The target is a DUF3850 domain-containing protein from a marine sediment metagenome.

Target sequence, possibly one domain of the protein: MNHELKTWPFYFDEVLLGLKPFEYRENDRGFQPGHTLRLREWNPDRKEYTGRNIHLLITKFWNSIPGLPENYCIMAIRFLRFWEDT

Starting nanobody, numbered sequentially along the chain: EVQLQASGGGLVQAGGSLRLSCAASRSISDDDFNGWYRQAPGKQRELVASIYGRDNLYYPDSVKGRFAISRDNAENTVYLQMNSLKPEDTAVYYCNTLDSDDNEFWGQGTQVTVSS

In silico complex, binder last:
């Protein structure tokens, strides 16, 4: 299962640089290990996608950590690919 | 449209080996993600191996050191070598491709049964 996620430039860059090896989100898609994510960089000022993309593999999943809001999850991610739209 | 055909399953004794093949109907490339997944009755489908590019390989702990994925772009085929098989490896095995345009394709499954 492949999931497309809108991602603001700051967080997009943190993933690209290897500084954010996880995702923290509401589990509204039924995320699980073995699913893939497509992060699409979104410019909130221009209200448009920038054309930068990252594919990630979900390697681990947690939804029962103390203090975690109901229906939220944390996912370990493995970098697969970066590309720009042409 | 990409069609994927998984084959090579069968009955094997514990400790044995099998090699699964996933043949693609068109060229596969280093820009594609290819995965092997398995599903036992009553369980969710789980990833057991993936390859992206030449050297981005991933295995969960349950199969690491026993399973090896490879891709032969000239034959349009992705392989899963399974060694030291255990009864808990019994499942239907599926392959997939996620291409560079974000399209996901799945093969039909092949049954692997490991007896004690």
């Amino acid at each position: 299962m492949n999931h497309e996620l809108k991602t603001w430039p700051f967080y997009f860059d943190e993933v690209l640089l290897g500084l954010k090896p996880f995702e923290y989100r509401e589990n509204d898609r039924g995320f699980q290990p073995g699913h893939t994510l497509r992060l699409r960089e979104w410019n909130p000022d221009r209200k448009e996608y920038t054309g930068r993309n990252i594919h990630l593999l979900i390697t681990k999943f947690w939804n029962s950590i103390p203090g975690l809001p109901e229906n939220y999850c944390i996912m370990a991610i493995r970098f697969l690919r970066f590309w720009e739209d042409t | 449209e990409v069609q994927l055909q998984a084959s090579g399953g069968g009955l094997v004794q514990a400790g044995g080996s099998l090699r699964l093949s996933c043949a693609a109907s068109r060229s596969i490339s280093d820009d594609d993600f290819n995965g092997w997944y398995r599903q036992a009755p009553g369980k969710q489908r789980e990833l057991v191996a993936s390859i992206y590019g030449r050297d981005n390989l991933y295995y969960p702990d349950s199969v690491k050191g026993r399973f090896a994925i490879s891709r032969d772009n000239a034959e349009n085929t992705v392989y899963l070598q399974m060694n030291s098989l255990k009864p808990e490896d019994t499942a239907v095995y599926y392959c997939n491709t996620l291409d560079s345009d974000d399209n996901e394709f799945w093969g039909q499954g092949t049954q692997v049964t490991v007896s004690s």

All structures and effects here come from computed models of the complex, and none is measured.

## Design 1

The starting nanobody is the first template, and it receives F33G/Y52I/S100G/D102S. In CDR1, Phe33 rests on the target's Thr36, Leu57 and Leu80. In CDR2, Tyr52 lies against target Leu80 and Arg81 and hydrogen-bonds to the latter. In CDR3, Ser100 bonds to that arginine through its backbone, while Asp102 forms a salt bridge with target Arg38 and hydrogen bonds with Asn2 and His55.

Predicted affinity falls sharply, and no reliable complex emerges. Removing two aromatic rings and a salt bridge together probably costs too much, so the template stays.

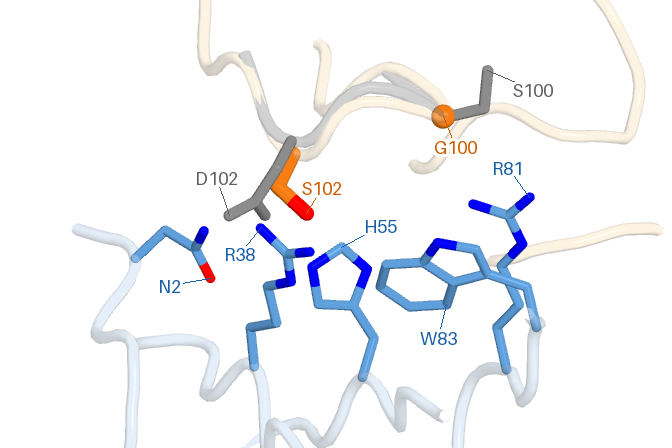
D102S and S100G are overlaid on the template's pose, with old side chains gray, new ones orange, and target Asn2, Arg38, His55, Arg81 and Trp83 blue. Only one of the repeated predictions is pictured each time, with dashes for its possible hydrogen bonds; the text counts only contacts that most of the models share.

## Design 2

D99G/S100D alters two CDR3 neighbors. Asp99 only grazes the target's His55, and Ser100 has its backbone bond to target Arg81.

The pair is predicted to be harmless but brings no gain, and is not kept. Gly99 makes only faint contacts, and Asp100 retains the bond. A contact made by the main chain can often survive a change of side chain.

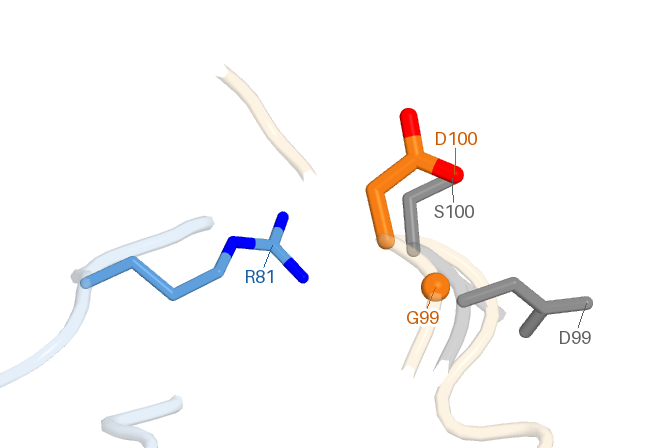
S100D and D99G are shown with target Arg81.

## Design 3

N56L/L57I/Y58F/D102V replaces three CDR2 residues along with the salt-bridging Asp102. Asn56 hydrogen-bonds to the target's Arg78 and the backbone of Phe79. The binder's Leu57 bonds to Arg78 through its backbone, and its Tyr58 covers target Leu57, Thr59 and Arg78.

This design ranks far worse and is dropped. The model cannot place it with confidence. Neither Leu56 nor Val102 can make side-chain hydrogen bonds, a plausible cause, though the four edits cannot be separated.

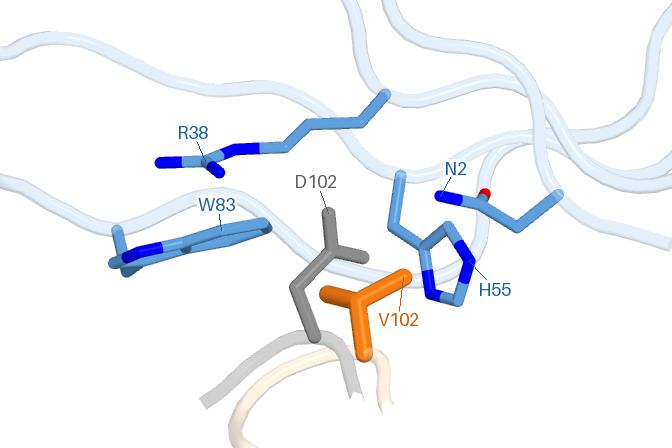
D102V is shown with target Asn2, Arg38, His55 and Trp83.

## Design 4

Y52F/N56D/L57T/D102G changes the binder's Tyr52, which bonds to target Arg81, its Asn56 and Leu57, which hold target Arg78, and its Asp102, which pairs with target Arg38.

The design underperforms in silico, and the template stands. Phe52 keeps the packing but loses the hydrogen bond, and Thr57 keeps its backbone bond. Asp56 gains a salt bridge to target Arg78 but lets go of Phe79. Gly102 offers only a backbone bond to target Asn2, whose backbone the binder's Glu104 now also reaches. The new bonds apparently do not repay the losses.

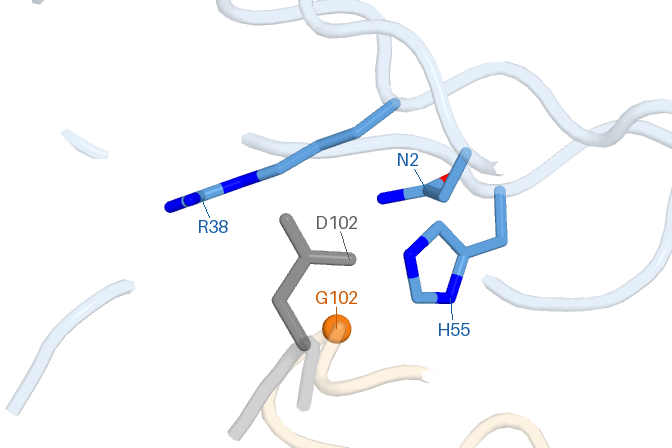
D102G is shown with target Asn2, Arg38 and His55.

## Design 5

The edits are L57I/D102M. The binder's Leu57 contributes a backbone bond to target Arg78. Asp102 has its polar links to target Asn2, Arg38 and His55, but also sits near the like charge of Glu4.

Predicted affinity rises, and this becomes the template. Ile57 preserves the backbone bond, and Met102 settles against target His55 and Trp83, although the binder's Leu98 loses touch with target Thr36. A flexible, uncharged side chain may gain by reaching these rings and avoiding repulsion from Glu4, but the edits are not tested apart.

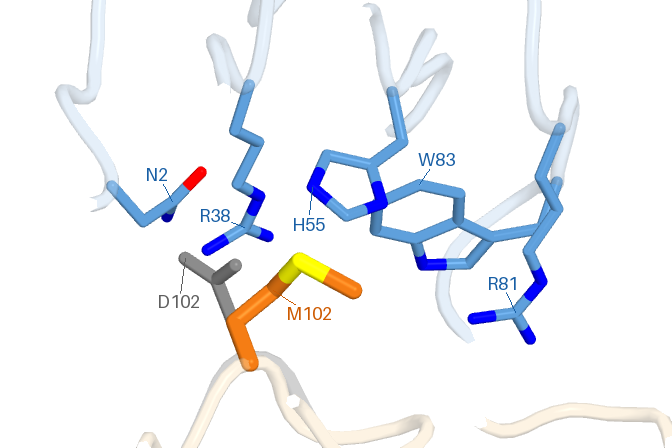
D102M is shown with target Asn2, Arg38, His55, Arg81 and Trp83.

## Design 6

L98Q/E104W acts on both sides of the CDR3 loop. Leu98 touches the target's Asn2 and His55, while Glu104 lies against target Met1 and hydrogen-bonds to its backbone.

The predicted effect is strongly negative, with no dependable pose, and both edits are discarded. Glutamine may be too polar for the packing role, or tryptophan may be a poor partner for the target's N-terminus.

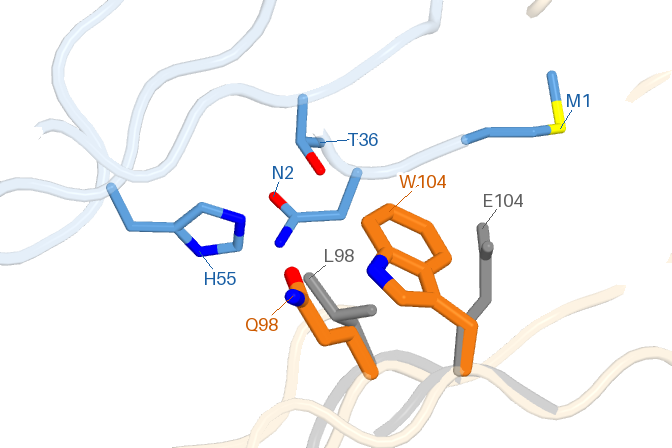
E104W and L98Q are overlaid on the template's pose, with target Met1, Asn2, Thr36 and His55.

## Design 7

N56Q lengthens by one carbon the binder side chain that bonds to target Arg78 and the Phe79 backbone.

It ranks worse, so asparagine stays. Gln56 gives up both bonds and instead touches target Leu80 and bonds to its backbone. The amide group is the same, which suggests that reach matters here.

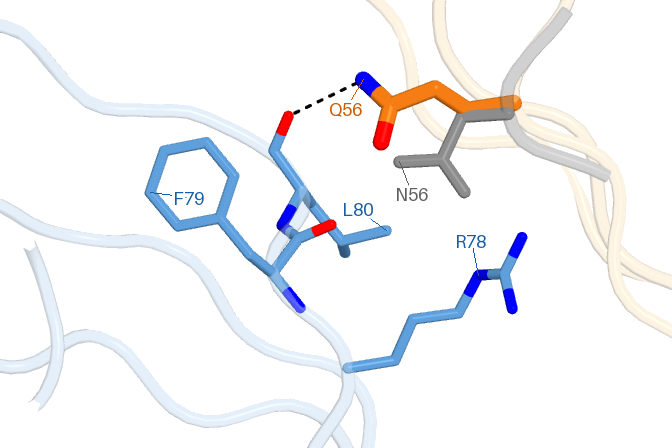
N56Q is shown with target Arg78, Phe79 and Leu80.

## Design 8

Y52F/E104S removes the hydroxyl from Tyr52, which bonds to target Arg81, and shortens Glu104, which holds target Met1.

The combination is predicted to be very harmful and is set aside. No trustworthy pose results. Since Phe52 still docks in design 4, suspicion falls more on Ser104, which may be too short to reach Met1.

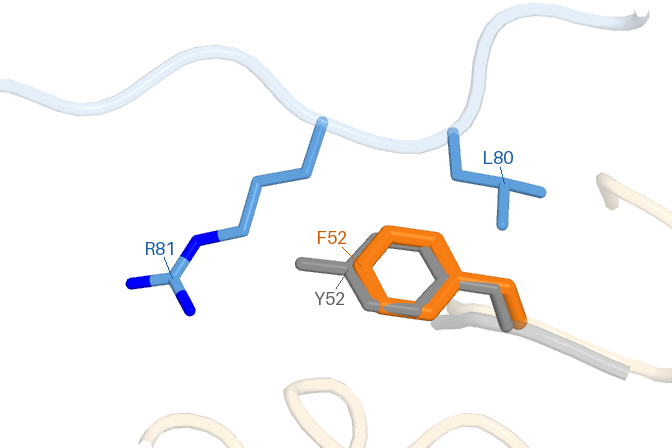
Y52F is shown with target Leu80 and Arg81.

## Design 9

F33P/N56K replaces the binder's ring over target Thr36, Leu57 and Leu80, and its amide beside target Arg78 and Phe79.

Predicted affinity falls steeply, leaving the placement uncertain and the template unchanged. Proline covers less surface and constrains the backbone, while lysine brings positive charge toward an arginine. Either could be responsible.

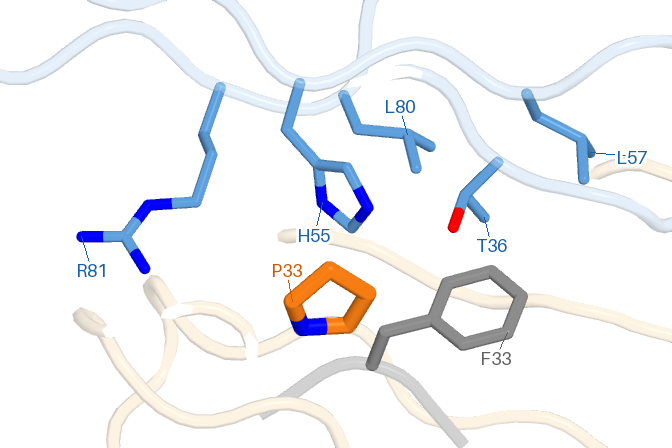
F33P is shown with target Thr36, His55, Leu57, Leu80 and Arg81.

## Design 10

F33M/Y58H exchanges two binder aromatics that share the target's Leu57. Phe33 also touches target Thr36 and Leu80, and Tyr58 touches Thr59 and Arg78.

The design badly underperforms in silico and is not kept. There is no credible pose to inspect, but flexible methionine and smaller, more polar histidine may cover these strands less well than the original rings.

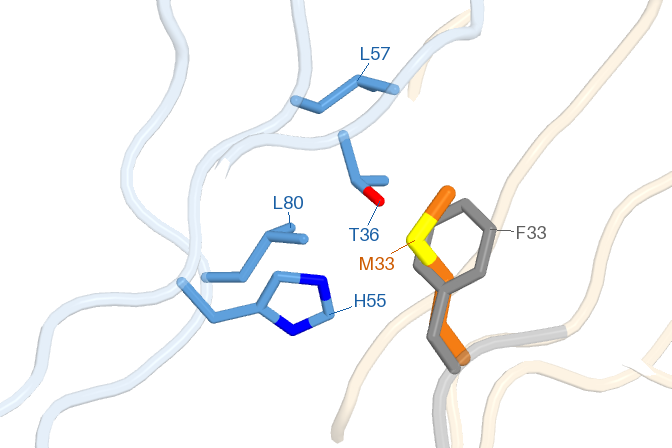
F33M is shown with target Thr36, His55, Leu57 and Leu80.

## Design 11

F33Y/E104V adds a hydroxyl to the binder's ring over target Thr36, Leu57 and Leu80, and replaces the glutamate that holds target Met1.

It ranks far worse, fails to dock convincingly and is dropped. Valine cannot reproduce the glutamate's hydrogen bond, though this pair alone does not show which edit is at fault.

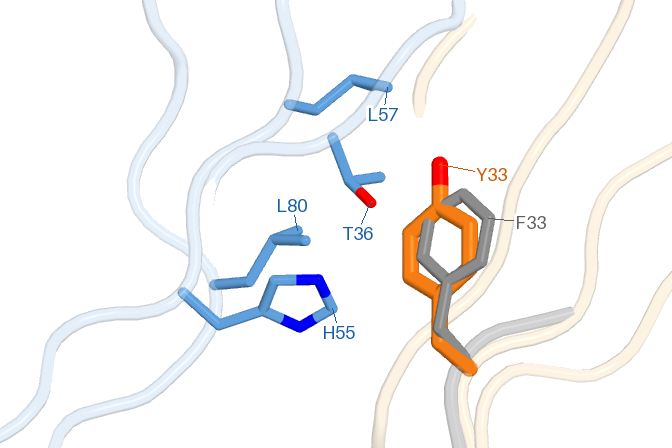
F33Y is overlaid on the template's pose, with target Thr36, His55, Leu57 and Leu80.

## Design 12

F33Y now appears alone, again changing the ring that rests on target Thr36, Leu57 and Leu80.

The predicted effect is neutral, and the template keeps phenylalanine. Tyr33 still touches target Thr36 and Leu80, trading Leu57 for His55. This tolerance points to E104V, alone or in combination, as the problem in design 11.

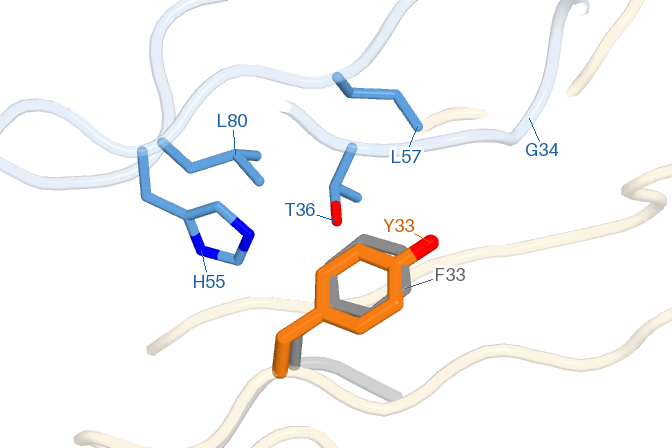
F33Y is shown with target Gly34, Thr36, His55, Leu57 and Leu80.

## Design 13

N56W/M102L changes Asn56, bonded to target Arg78 and Phe79, and Met102, nestled against target His55 and Trp83.

Predicted affinity falls a long way, with no well-defined complex, and neither edit survives. Tryptophan is probably too bulky for the asparagine's place, and branched leucine may fit less readily than methionine.

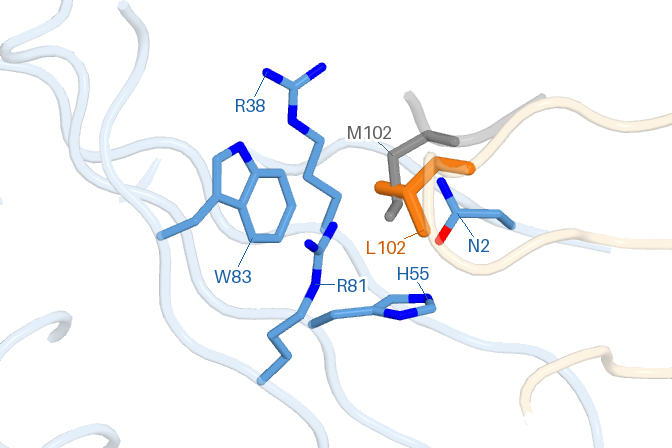
M102L is shown with target Asn2, Arg38, His55, Arg81 and Trp83.

## Design 14

I28L/Y52L/D99T/S100E spans all three CDRs. Ile28 and Asp99 have no lasting contact with the target. Tyr52 lies on target Leu80 and Arg81, and both it and the Ser100 backbone bond to that arginine.

This design outperforms the template in silico and replaces it. Leu52 keeps the packing without the hydrogen bond, Glu100 keeps the backbone bond, Thr99 brushes target Arg81, and Leu28 stays clear. The binder's Asp31 now rests on Arg81 and bonds to it through its own backbone, and Phe33 adds target His55. The smaller residue at 52 may let CDR1 approach, but no single edit can be credited.

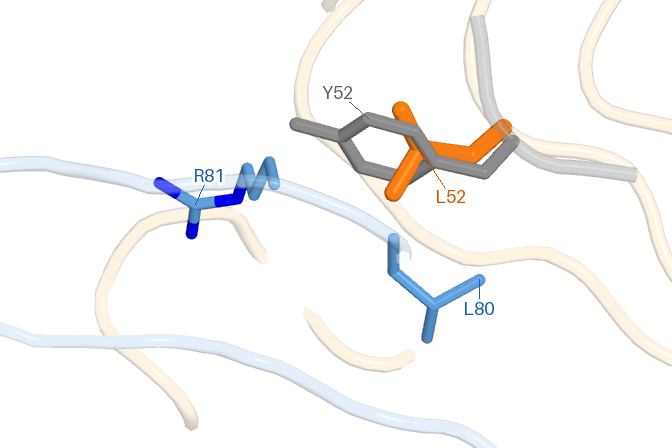
Y52L is shown with target Leu80 and Arg81.

## Design 15

The edits are N56D/E100S/M102N/N103D. In this template, Asn56 bonds to target Arg78 and the backbones of Phe79 and Leu80. Glu100 holds target Arg81 by its backbone, Met102 touches target Arg38, His55 and Trp83, and Asn103 has no regular partner.

Predicted affinity is about unchanged, so the template remains. Asp56 trades its hydrogen bonds for a salt bridge to target Arg78. Asn102 keeps the packing and adds bonds to target Asn2 and His55, while the binder's Leu98 regains target Thr36. However, the backbone bond from binder Asp31 disappears, as does some packing by Phe33 and Leu52. Gains and losses seem to cancel.

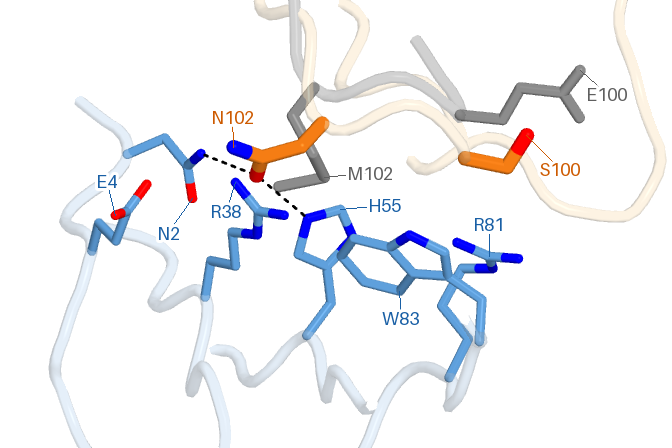
M102N and E100S are shown with target Asn2, Glu4, Arg38, His55, Arg81 and Trp83.

## Design 16

L98I moves the branch point of a CDR3 side chain that touches target Asn2 and His55.

The edit is predicted to be helpful and joins the template. Ile98 keeps target His55 and trades Asn2 for Thr36, while the binder's Glu104 gains a bond to the target's Asn2 backbone. With size and hydrophobicity unchanged, better shape fit is the likely reason.

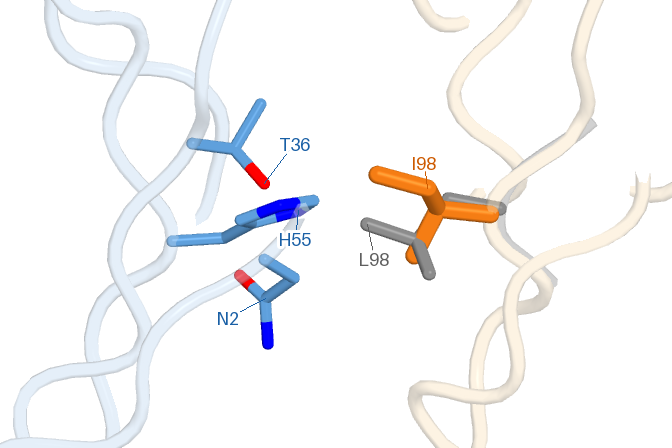
L98I is shown with target Asn2, Thr36 and His55.

## Design 17

S50A/N56P alters CDR2, where Ser50 lightly touches the target's Leu57 and Asn56 bonds to target Arg78, Phe79 and Leu80.

The design ranks far worse and is discarded. Neither new residue holds a contact. The binder also loses Asp31's backbone bond and Leu52's packing at target Arg81, and Phe33's contact with target His55. Proline probably costs the most, since it lacks the amide side chain and may distort the loop.

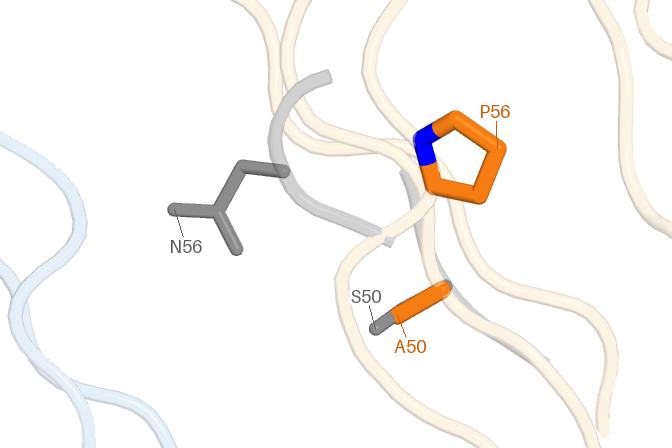
N56P and S50A are shown with the old binder overlaid on the new pose, and no target residue is near enough to be drawn.

## What the target wants

The best design is design 16, which carries I28L/Y52L/L57I/L98I/D99T/S100E/D102M. It ranks far better than the start, with a confidently predicted interface.

Final sequence: EVQLQASGGGLVQAGGSLRLSCAASRSLSDDDFNGWYRQAPGKQRELVASILGRDNIYYPDSVKGRFAISRDNAENTVYLQMNSLKPEDTAVYYCNTITEDMNEFWGQGTQVTVSS

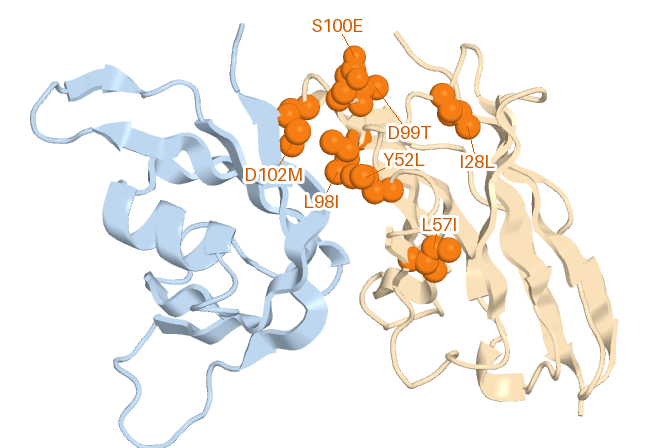
The final complex shows the target in pale blue, the binder in pale orange and the changed side chains as orange spheres.

The predictions favor hydrophobic cover for the target's strands around Thr36, His55, Leu57 and Leu80. The binder supplies it with phenylalanine or tyrosine at 33, leucine at 52, tyrosine at 58 and isoleucine at 98. Its framework residues Tyr37 and Leu47, never varied, sit against target Gly34. At binder position 102, the models favor an uncharged side chain that reaches target His55 and Trp83, with methionine retained and asparagine a possible alternative.

Around this patch, they favor well-placed hydrogen bonds. Binder Asn56 engages target Arg78, Phe79 and Leu80, and binder Glu104 holds the backbone of target Met1 and Asn2. The binder's main chain bonds to target Arg78 from position 57 and to Arg81 from 31 and 100, and the side chains at 57 and 100 have some freedom.

The predictions argue against removing the ring at 33, replacing Glu104, or putting a longer, nonpolar or positive residue at 56, although most of that evidence comes from combined edits. Nor do the target's arginines seem to demand salt bridges, as the best design has none.